# Mutations in a minibinder against a plasmid stabilization protein

The target was a plasmid stabilization protein from Pseudomonadota.

Target sequence: MDLYFSPVAQLELDEAFAYLEDEETGLGYRFTADVDEALRRIQIYPQAWHPLGCNLRRCHLKHFRYGVIYRIHGGHAEVIAIAHDSRRLGYWRDRLDAK

Starting binder sequence: NPPQSGFYAMRDLKNELLSKEKRDALDKAMQEGKDVELIRDLLKELLALVEKLDSEEARIAVAFLRGPVERYERKVRREEAAAQ

All structures and outcomes described here were predicted by computation, and none was tested by experiment.

## Pro3 to Tyr

At first look, mutating binder Pro3 to Tyr seemed to help predicted binding. Proline, in the N-terminal loop, had made no stable contact, whereas tyrosine formed a hydrogen bond to target Gln10. That bond used the binder's backbone, so the benefit may have come from how the loop lay. This mutant became the parent, the design on which further mutations were made.

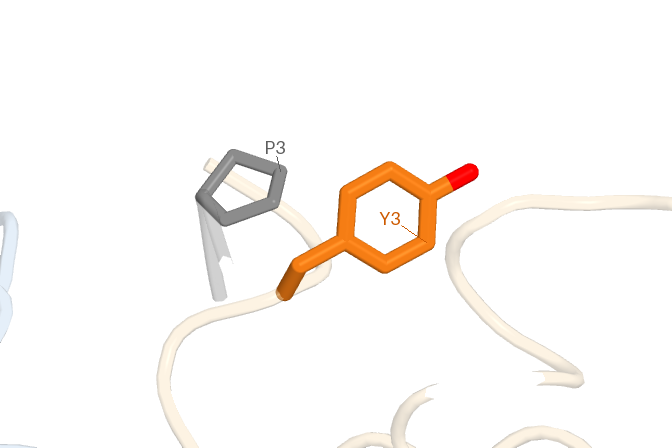
Pro3 to Tyr, with the old binder overlaid on the new pose, the old side chain gray and the new orange; target residues, elsewhere blue, are too distant to appear. Dashes in these pictures mark polar contacts in a single prediction; the description keeps to bonds found in a majority of the models.

## Glu45 to Asp

For Glu45 to Asp, predicted binding was lower, and the parent was kept. Glu45, in helix 3, had no lasting contact with the target, yet the mutant could not be placed reliably. The contacts offered no explanation, although aspartate generally suits helices less well than glutamate.

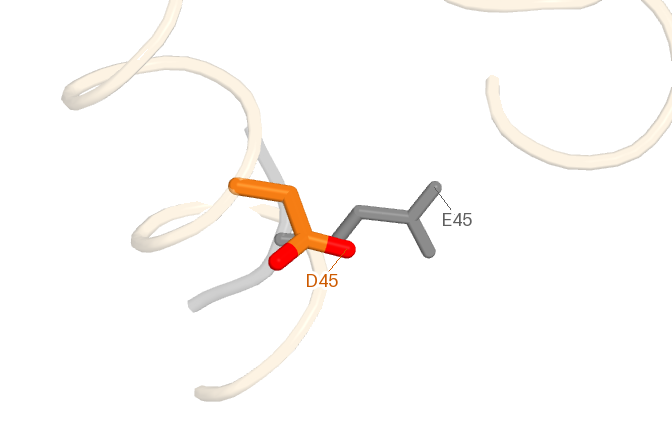
Glu45 to Asp, with no target residue near enough to draw.

## Asp12 to Arg, Leu49 to Ile and Arg71 to Val

Asp12 to Arg, Leu49 to Ile and Arg71 to Val together had essentially no predicted effect and were not retained. Positions 12 and 49 held no stable contact before or after. In helix 4, valine only grazed target Glu21 and Asp22, where arginine had packed and formed a salt bridge to Asp22. The backbone bonds from binder Tyr3 and Gln4 to target Gln10 also disappeared. These interactions were either dispensable or offset by other changes.

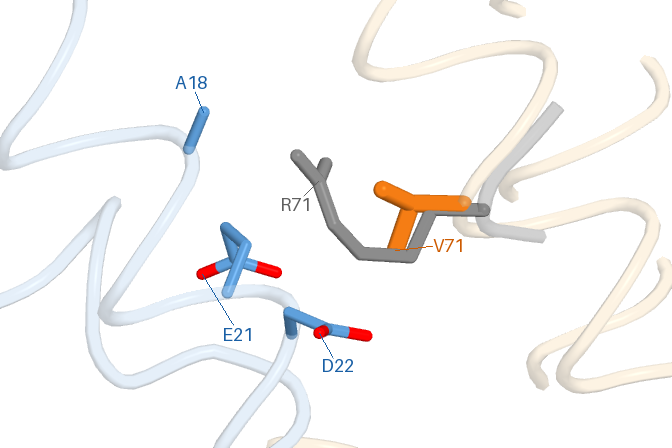
Arg71 to Val beside target Ala18, Glu21 and Asp22.

## Pro2 to Asn

It appeared that Pro2 to Asn left modelled affinity lower, so the parent stood. Unlike proline, asparagine brushed target Asp2, Leu3 and Tyr4. Binder Tyr8 gained packing against target Leu39, while Tyr3 lost its bond to target Gln10. Removing proline's ring may have loosened the loop more than these new contacts could repay.

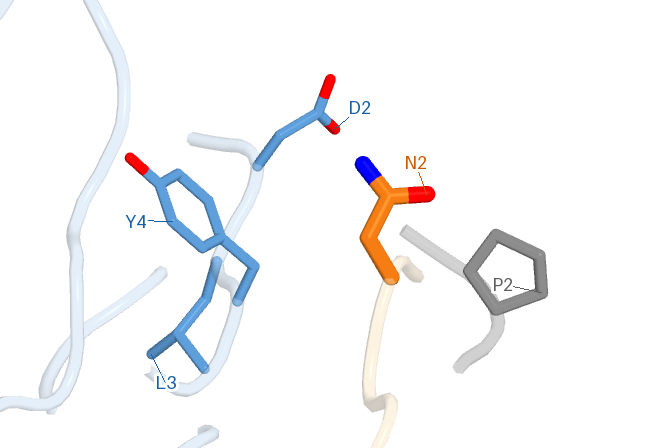
Pro2 to Asn near target Asp2, Leu3 and Tyr4, with the old binder overlaid on the new pose.

## Phe7 to Thr

With Phe7 to Thr, binding was expected to weaken, and the mutation was dropped. In helix 1, phenylalanine had rested against target Phe17, Tyr29 and Thr32. Threonine lost Tyr29 but reached target Leu13, and added a hydrogen bond to target Asp14 beside the existing backbone one. The bonds from Tyr3 and Gln4 to target Gln10 were lost. An extra polar bond apparently could not replace a broad aromatic surface.

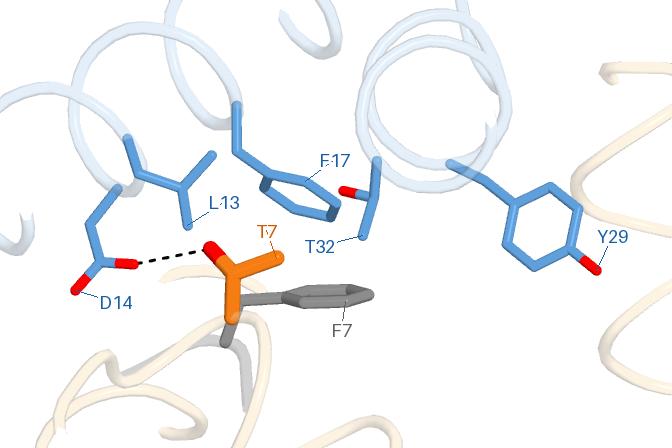
Phe7 to Thr among target Leu13, Asp14, Phe17, Tyr29 and Thr32.

## Gln4 to Tyr

Gln4 to Tyr could be called neutral for predicted binding, and the parent was unchanged. A backbone hydrogen bond from this loop position to target Gln10 gave way to a glancing contact, suggesting that the bond contributed little.

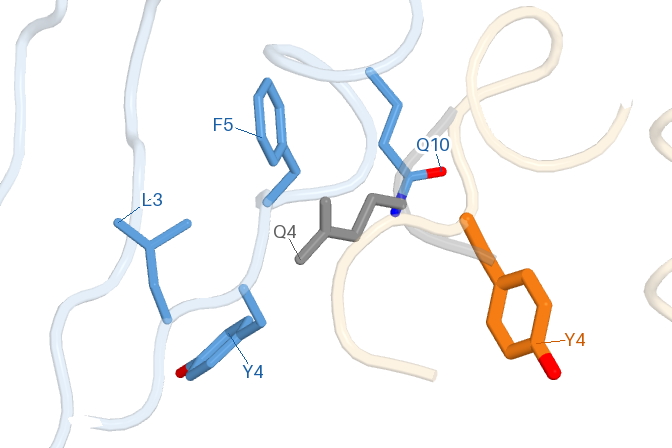
Gln4 to Tyr near target Leu3, Tyr4, Phe5 and Gln10.

## Arg11 to Glu

On inspection, Arg11 to Glu seemed to hurt predicted binding severely, and it was discarded. Arg11, in helix 1, had formed a salt bridge with target Asp36, and the mutant had no dependable bound arrangement. Reversing the charge probably turned an attraction into repulsion between two carboxylates.

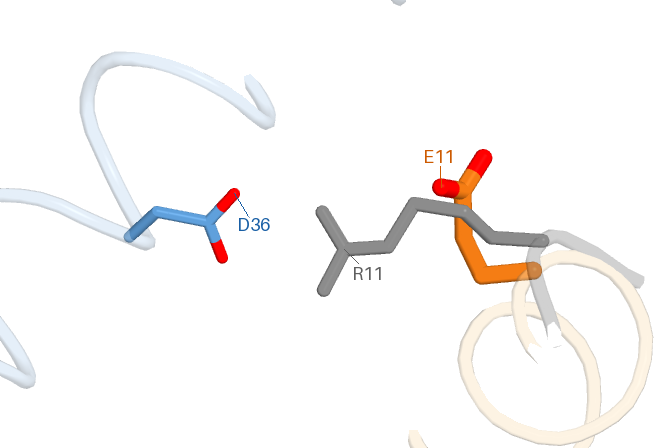
Arg11 to Glu opposite target Asp36, overlaid on the parent's pose.

## Met30 to His, Gln31 to Phe and Gly33 to His

For Met30 to His, Gln31 to Phe and Gly33 to His, computed binding was lower, and none was kept. In helix 2, Met30 had packed against target Tyr29 and the Gln31 backbone had bonded to target Arg30. Gly33, in the following loop, had skimmed target Thr25 and Gly26. Added bulk may have disturbed this patch, but the mutant's placement was uncertain and no single mutation could be blamed.

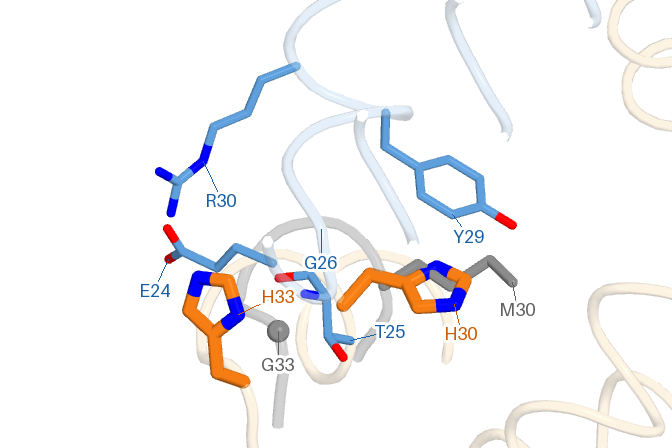
Gly33 to His and Met30 to His near target Glu24, Thr25, Gly26, Tyr29 and Arg30.

## Tyr3 to Pro, Gln4 to Arg and Met30 to Phe

Tyr3 to Pro, Gln4 to Arg and Met30 to Phe were jointly predicted to be unfavorable and were set aside. Proline kept the backbone bond to target Gln10 and binder Ser5 gained one, while Arg4 made only faint contact there. Phe30 lay against target Tyr29, as methionine had. Undoing the earlier tyrosine mutation may have mattered, but the contacts did not explain the decline.

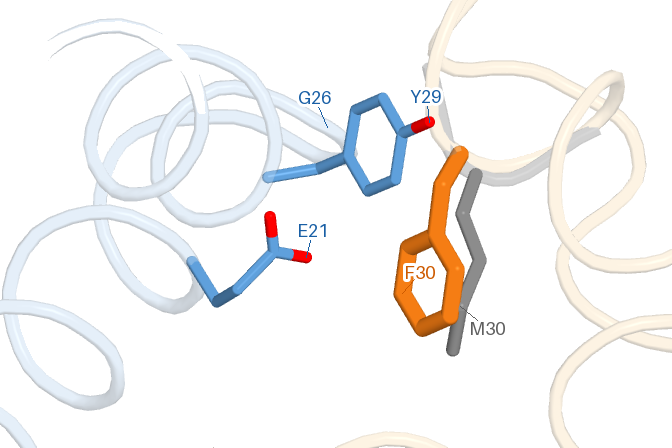
Met30 to Phe beside target Glu21, Gly26 and Tyr29.

## Phe64 to Met

Phe64 to Met appeared to leave predicted affinity far lower and was rejected. The ring in helix 4 had packed against target Asp14 and Phe17, and without it no convincing complex emerged. Methionine is also hydrophobic, so the site probably depended on the flat, rigid shape of phenylalanine.

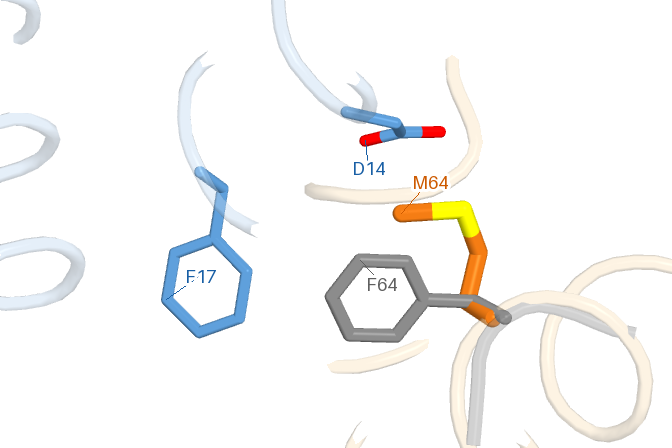
Phe64 to Met against target Asp14 and Phe17, overlaid on the parent's pose.

## Arg11 to His

When Arg11 to His was applied, binding was predicted to weaken, so arginine stayed. The mutant's position on the target was unresolved. Histidine is shorter and mostly uncharged, and probably could not maintain the salt bridge to target Asp36. The loss was milder than with glutamate, consistent with removing an attraction without adding repulsion.

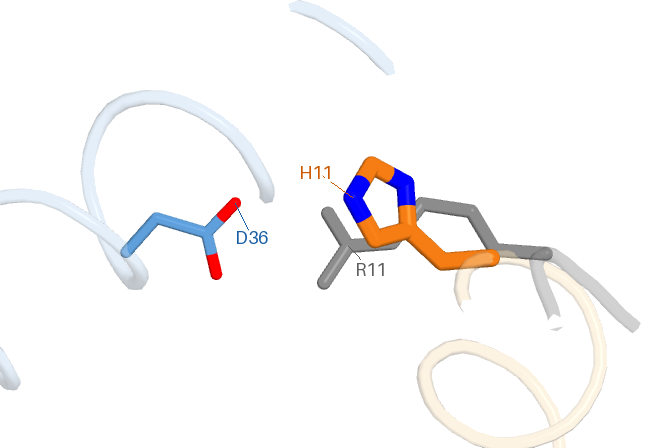
Arg11 to His opposite target Asp36.

## Asn1 to Gln, Tyr8 to Ser and Arg71 to Ile

Asn1 to Gln, Tyr8 to Ser and Arg71 to Ile counted as a loss for modelled binding and were not adopted. Asn1 had touched target Tyr4, and Arg71 had paired with target Asp22. Tyr8, in helix 1, had packed against target Phe5 and Leu13 and hydrogen-bonded to Asp36. The mutant lacked a reliable pose. Since valine had been tolerated at position 71, losing Tyr8 was a plausible but unproven cause.

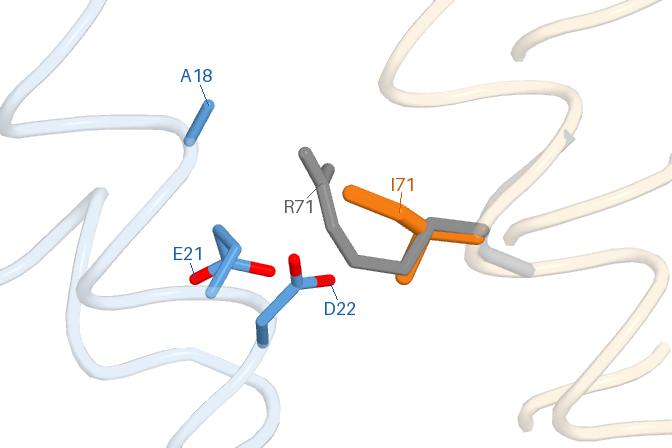
Arg71 to Ile near target Ala18, Glu21 and Asp22, overlaid on the parent's pose.

## Tyr8 to Gly, Gln31 to Ala and Leu53 to Glu

At a glance, Tyr8 to Gly, Gln31 to Ala and Leu53 to Glu seemed to hurt predicted binding greatly, and the parent remained. No trustworthy complex was obtained. Glycine removed the ring that had met target Phe5 and Leu13. Alanine could in principle keep the backbone bond to target Arg30, while Leu53 lay in a loop with no persistent target contact, so any effect there was probably indirect.

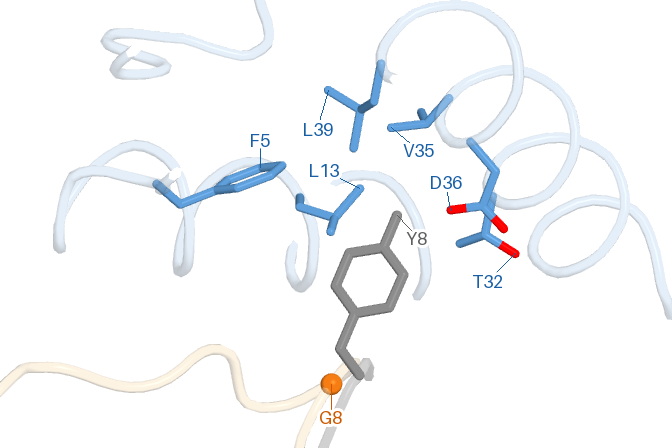
Tyr8 to Gly facing target Phe5, Leu13 and Asp36, overlaid on the parent's pose.

## Asn1 to Asp, Phe64 to Gly and Arg74 to Met

For Asn1 to Asp, Phe64 to Gly and Arg74 to Met, expected binding was much lower, and all were dropped. Asn1 had rested on target Tyr4, whereas Arg74 had no regular partner. The mutant could not be positioned with confidence. Given the methionine result at position 64, lost packing against target Asp14 and Phe17 was a likely contributor.

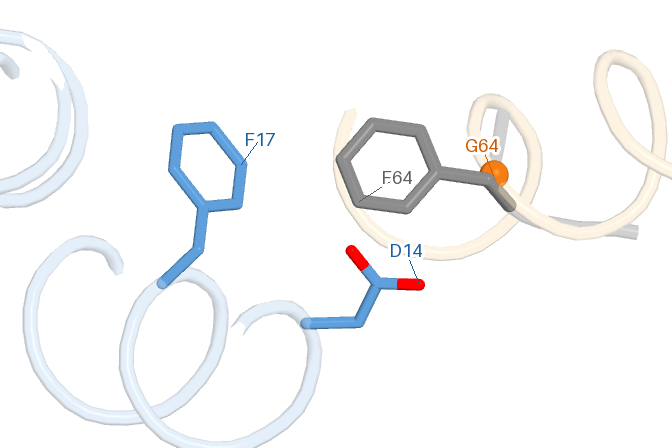
Phe64 to Gly beside target Asp14 and Phe17, overlaid on the parent's pose.

## Gln4 to Leu, Phe7 to Leu and Lys75 to Asp

Gln4 to Leu, Phe7 to Leu and Lys75 to Asp were strongly unfavorable in the prediction and went no further. The bound arrangement was uncertain. Position 4 had tolerated change before, but Leu7 lacked the ring that had met target Phe17 and Tyr29. Lys75, in helix 4, had donated hydrogen bonds to target Thr25 and the backbone of target Glu21, a role unsuited to aspartate. The separate costs remained unknown.

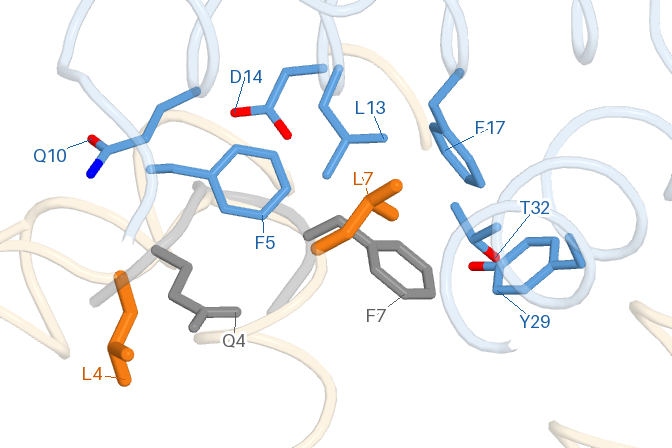
Phe7 to Leu and Gln4 to Leu near target Gln10, Asp14, Phe17, Tyr29 and Thr32, overlaid on the parent's pose.

## Tyr8 to Asn, Met30 to Trp and Gly33 to Leu

It seemed that Tyr8 to Asn, Met30 to Trp and Gly33 to Leu left computed affinity far lower, and the parent was retained. No clear binding mode emerged. Asparagine offered little nonpolar surface for target Phe5 and Leu13, while tryptophan and leucine may have crowded the region around target Tyr29 and Gly26.

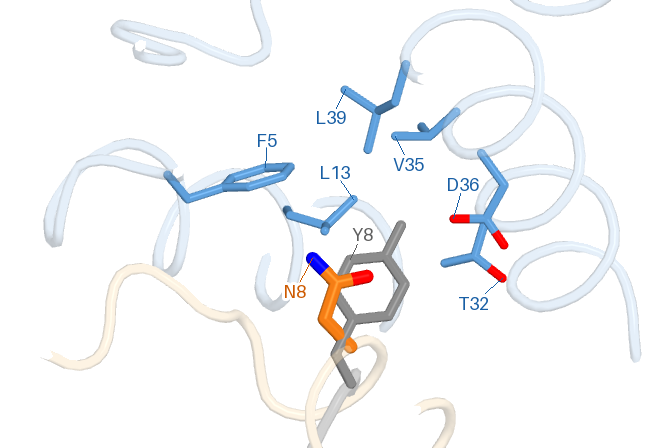
Tyr8 to Asn facing target Phe5, Leu13 and Asp36.

## Tyr8 to Gly

With Tyr8 to Gly alone, binding was expected to weaken, and tyrosine was kept. The mutant had no well-defined pose. Lost packing against target Phe5 and Leu13, the missing bond to target Asp36 and a more flexible helix could all have contributed. The earlier triple mutant containing this mutation had fared worse, suggesting an added cost from Gln31 to Ala, Leu53 to Glu or both.

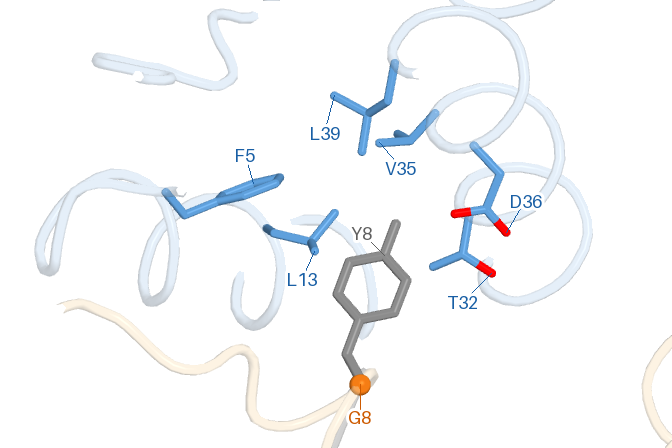
Tyr8 to Gly near target Phe5, Leu13, Asp36 and Leu39, overlaid on the parent's pose.

## Gln4 to Ser, Met30 to Phe and Pro68 to Leu

Gln4 to Ser, Met30 to Phe and Pro68 to Leu amounted to a large gain in predicted binding, and this mutant became the parent. Pro68 had scarcely reached target Phe17, whereas leucine packed against it and may also have made helix 4 more regular. Phe30 preserved the contact with target Tyr29, and Ser4 gave up the backbone bond to target Gln10. Leu68 offered the most visible explanation, but none of the three was tried alone.

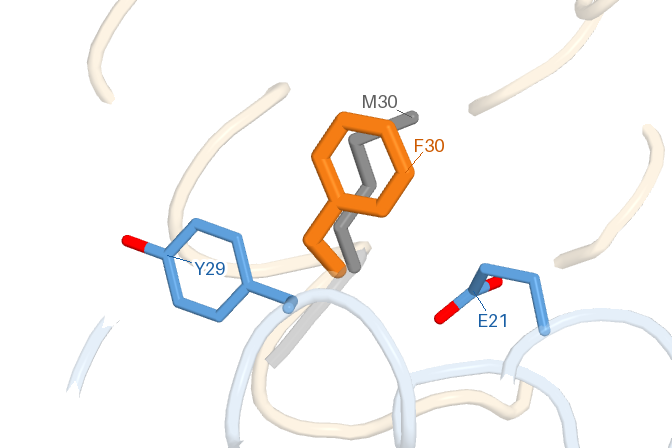
Met30 to Phe beside target Glu21 and Tyr29.

## Arg71 to Tyr, Tyr72 to Gly and Lys75 to His

On first reading, Arg71 to Tyr, Tyr72 to Gly and Lys75 to His seemed to hurt predicted binding badly, and they were discarded. In the new parent, Arg71 had packed against target Ala18 and paired with target Asp22, while Tyr72 and Lys75 had both engaged target Glu21 and Thr25. The mutant could not be placed reliably. Removing two positive charges and the Tyr72 side chain probably dismantled helix 4's hold on this acidic patch.

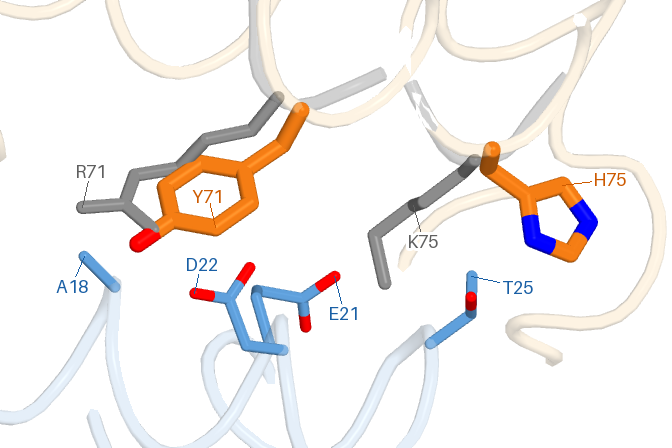
Arg71 to Tyr and Lys75 to His near target Ala18, Glu21, Asp22 and Thr25, overlaid on the parent's pose.

## The resulting design

The best design carried Pro3 to Tyr, Gln4 to Ser, Met30 to Phe and Pro68 to Leu. It was predicted to bind far better than the starting binder, and its interface was modelled with confidence.

Final binder sequence: NPYSSGFYAMRDLKNELLSKEKRDALDKAFQEGKDVELIRDLLKELLALVEKLDSEEARIAVAFLRGLVERYERKVRREEAAAQ

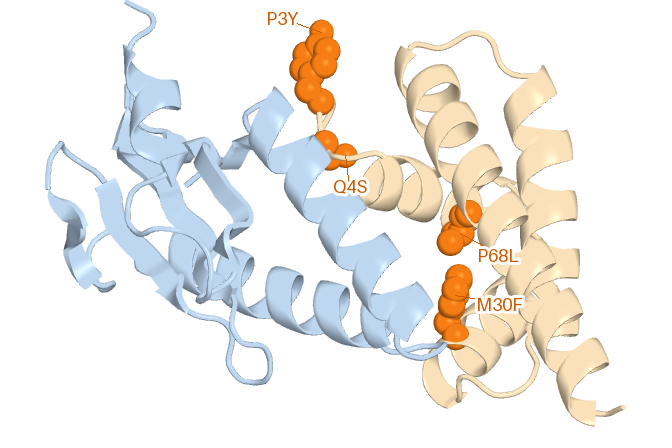
The final complex, with the target pale blue, the binder pale orange and the side chains that differ from the start as orange spheres.

## What the target favored in a binder

The predictions favored a largely aromatic center. Binder Phe7, Phe64 and Leu68 gathered around target Phe17, Tyr8 covered target Phe5 and Leu13, and Phe30 met target Tyr29. Single mutants supported keeping the rings at positions 7, 8 and 64, whereas Phe30 and Leu68 were favored only as a set with Ser4.

Around this center, the models preferred complementary polar groups: Arg11 opposite target Asp36, and Arg71, Tyr72 and Lys75 collectively along target Glu21, Asp22 and Thr25. Arg71 appeared replaceable in one combination. The N-terminal loop did better with Pro2 and Tyr3, while position 4 was more permissive.

The predictions argued against replacing the central rings with small or flexible side chains, and against removing or, especially, reversing the charge at position 11. They also disfavored Glu45 to Asp, so a position without target contacts was not necessarily free to vary.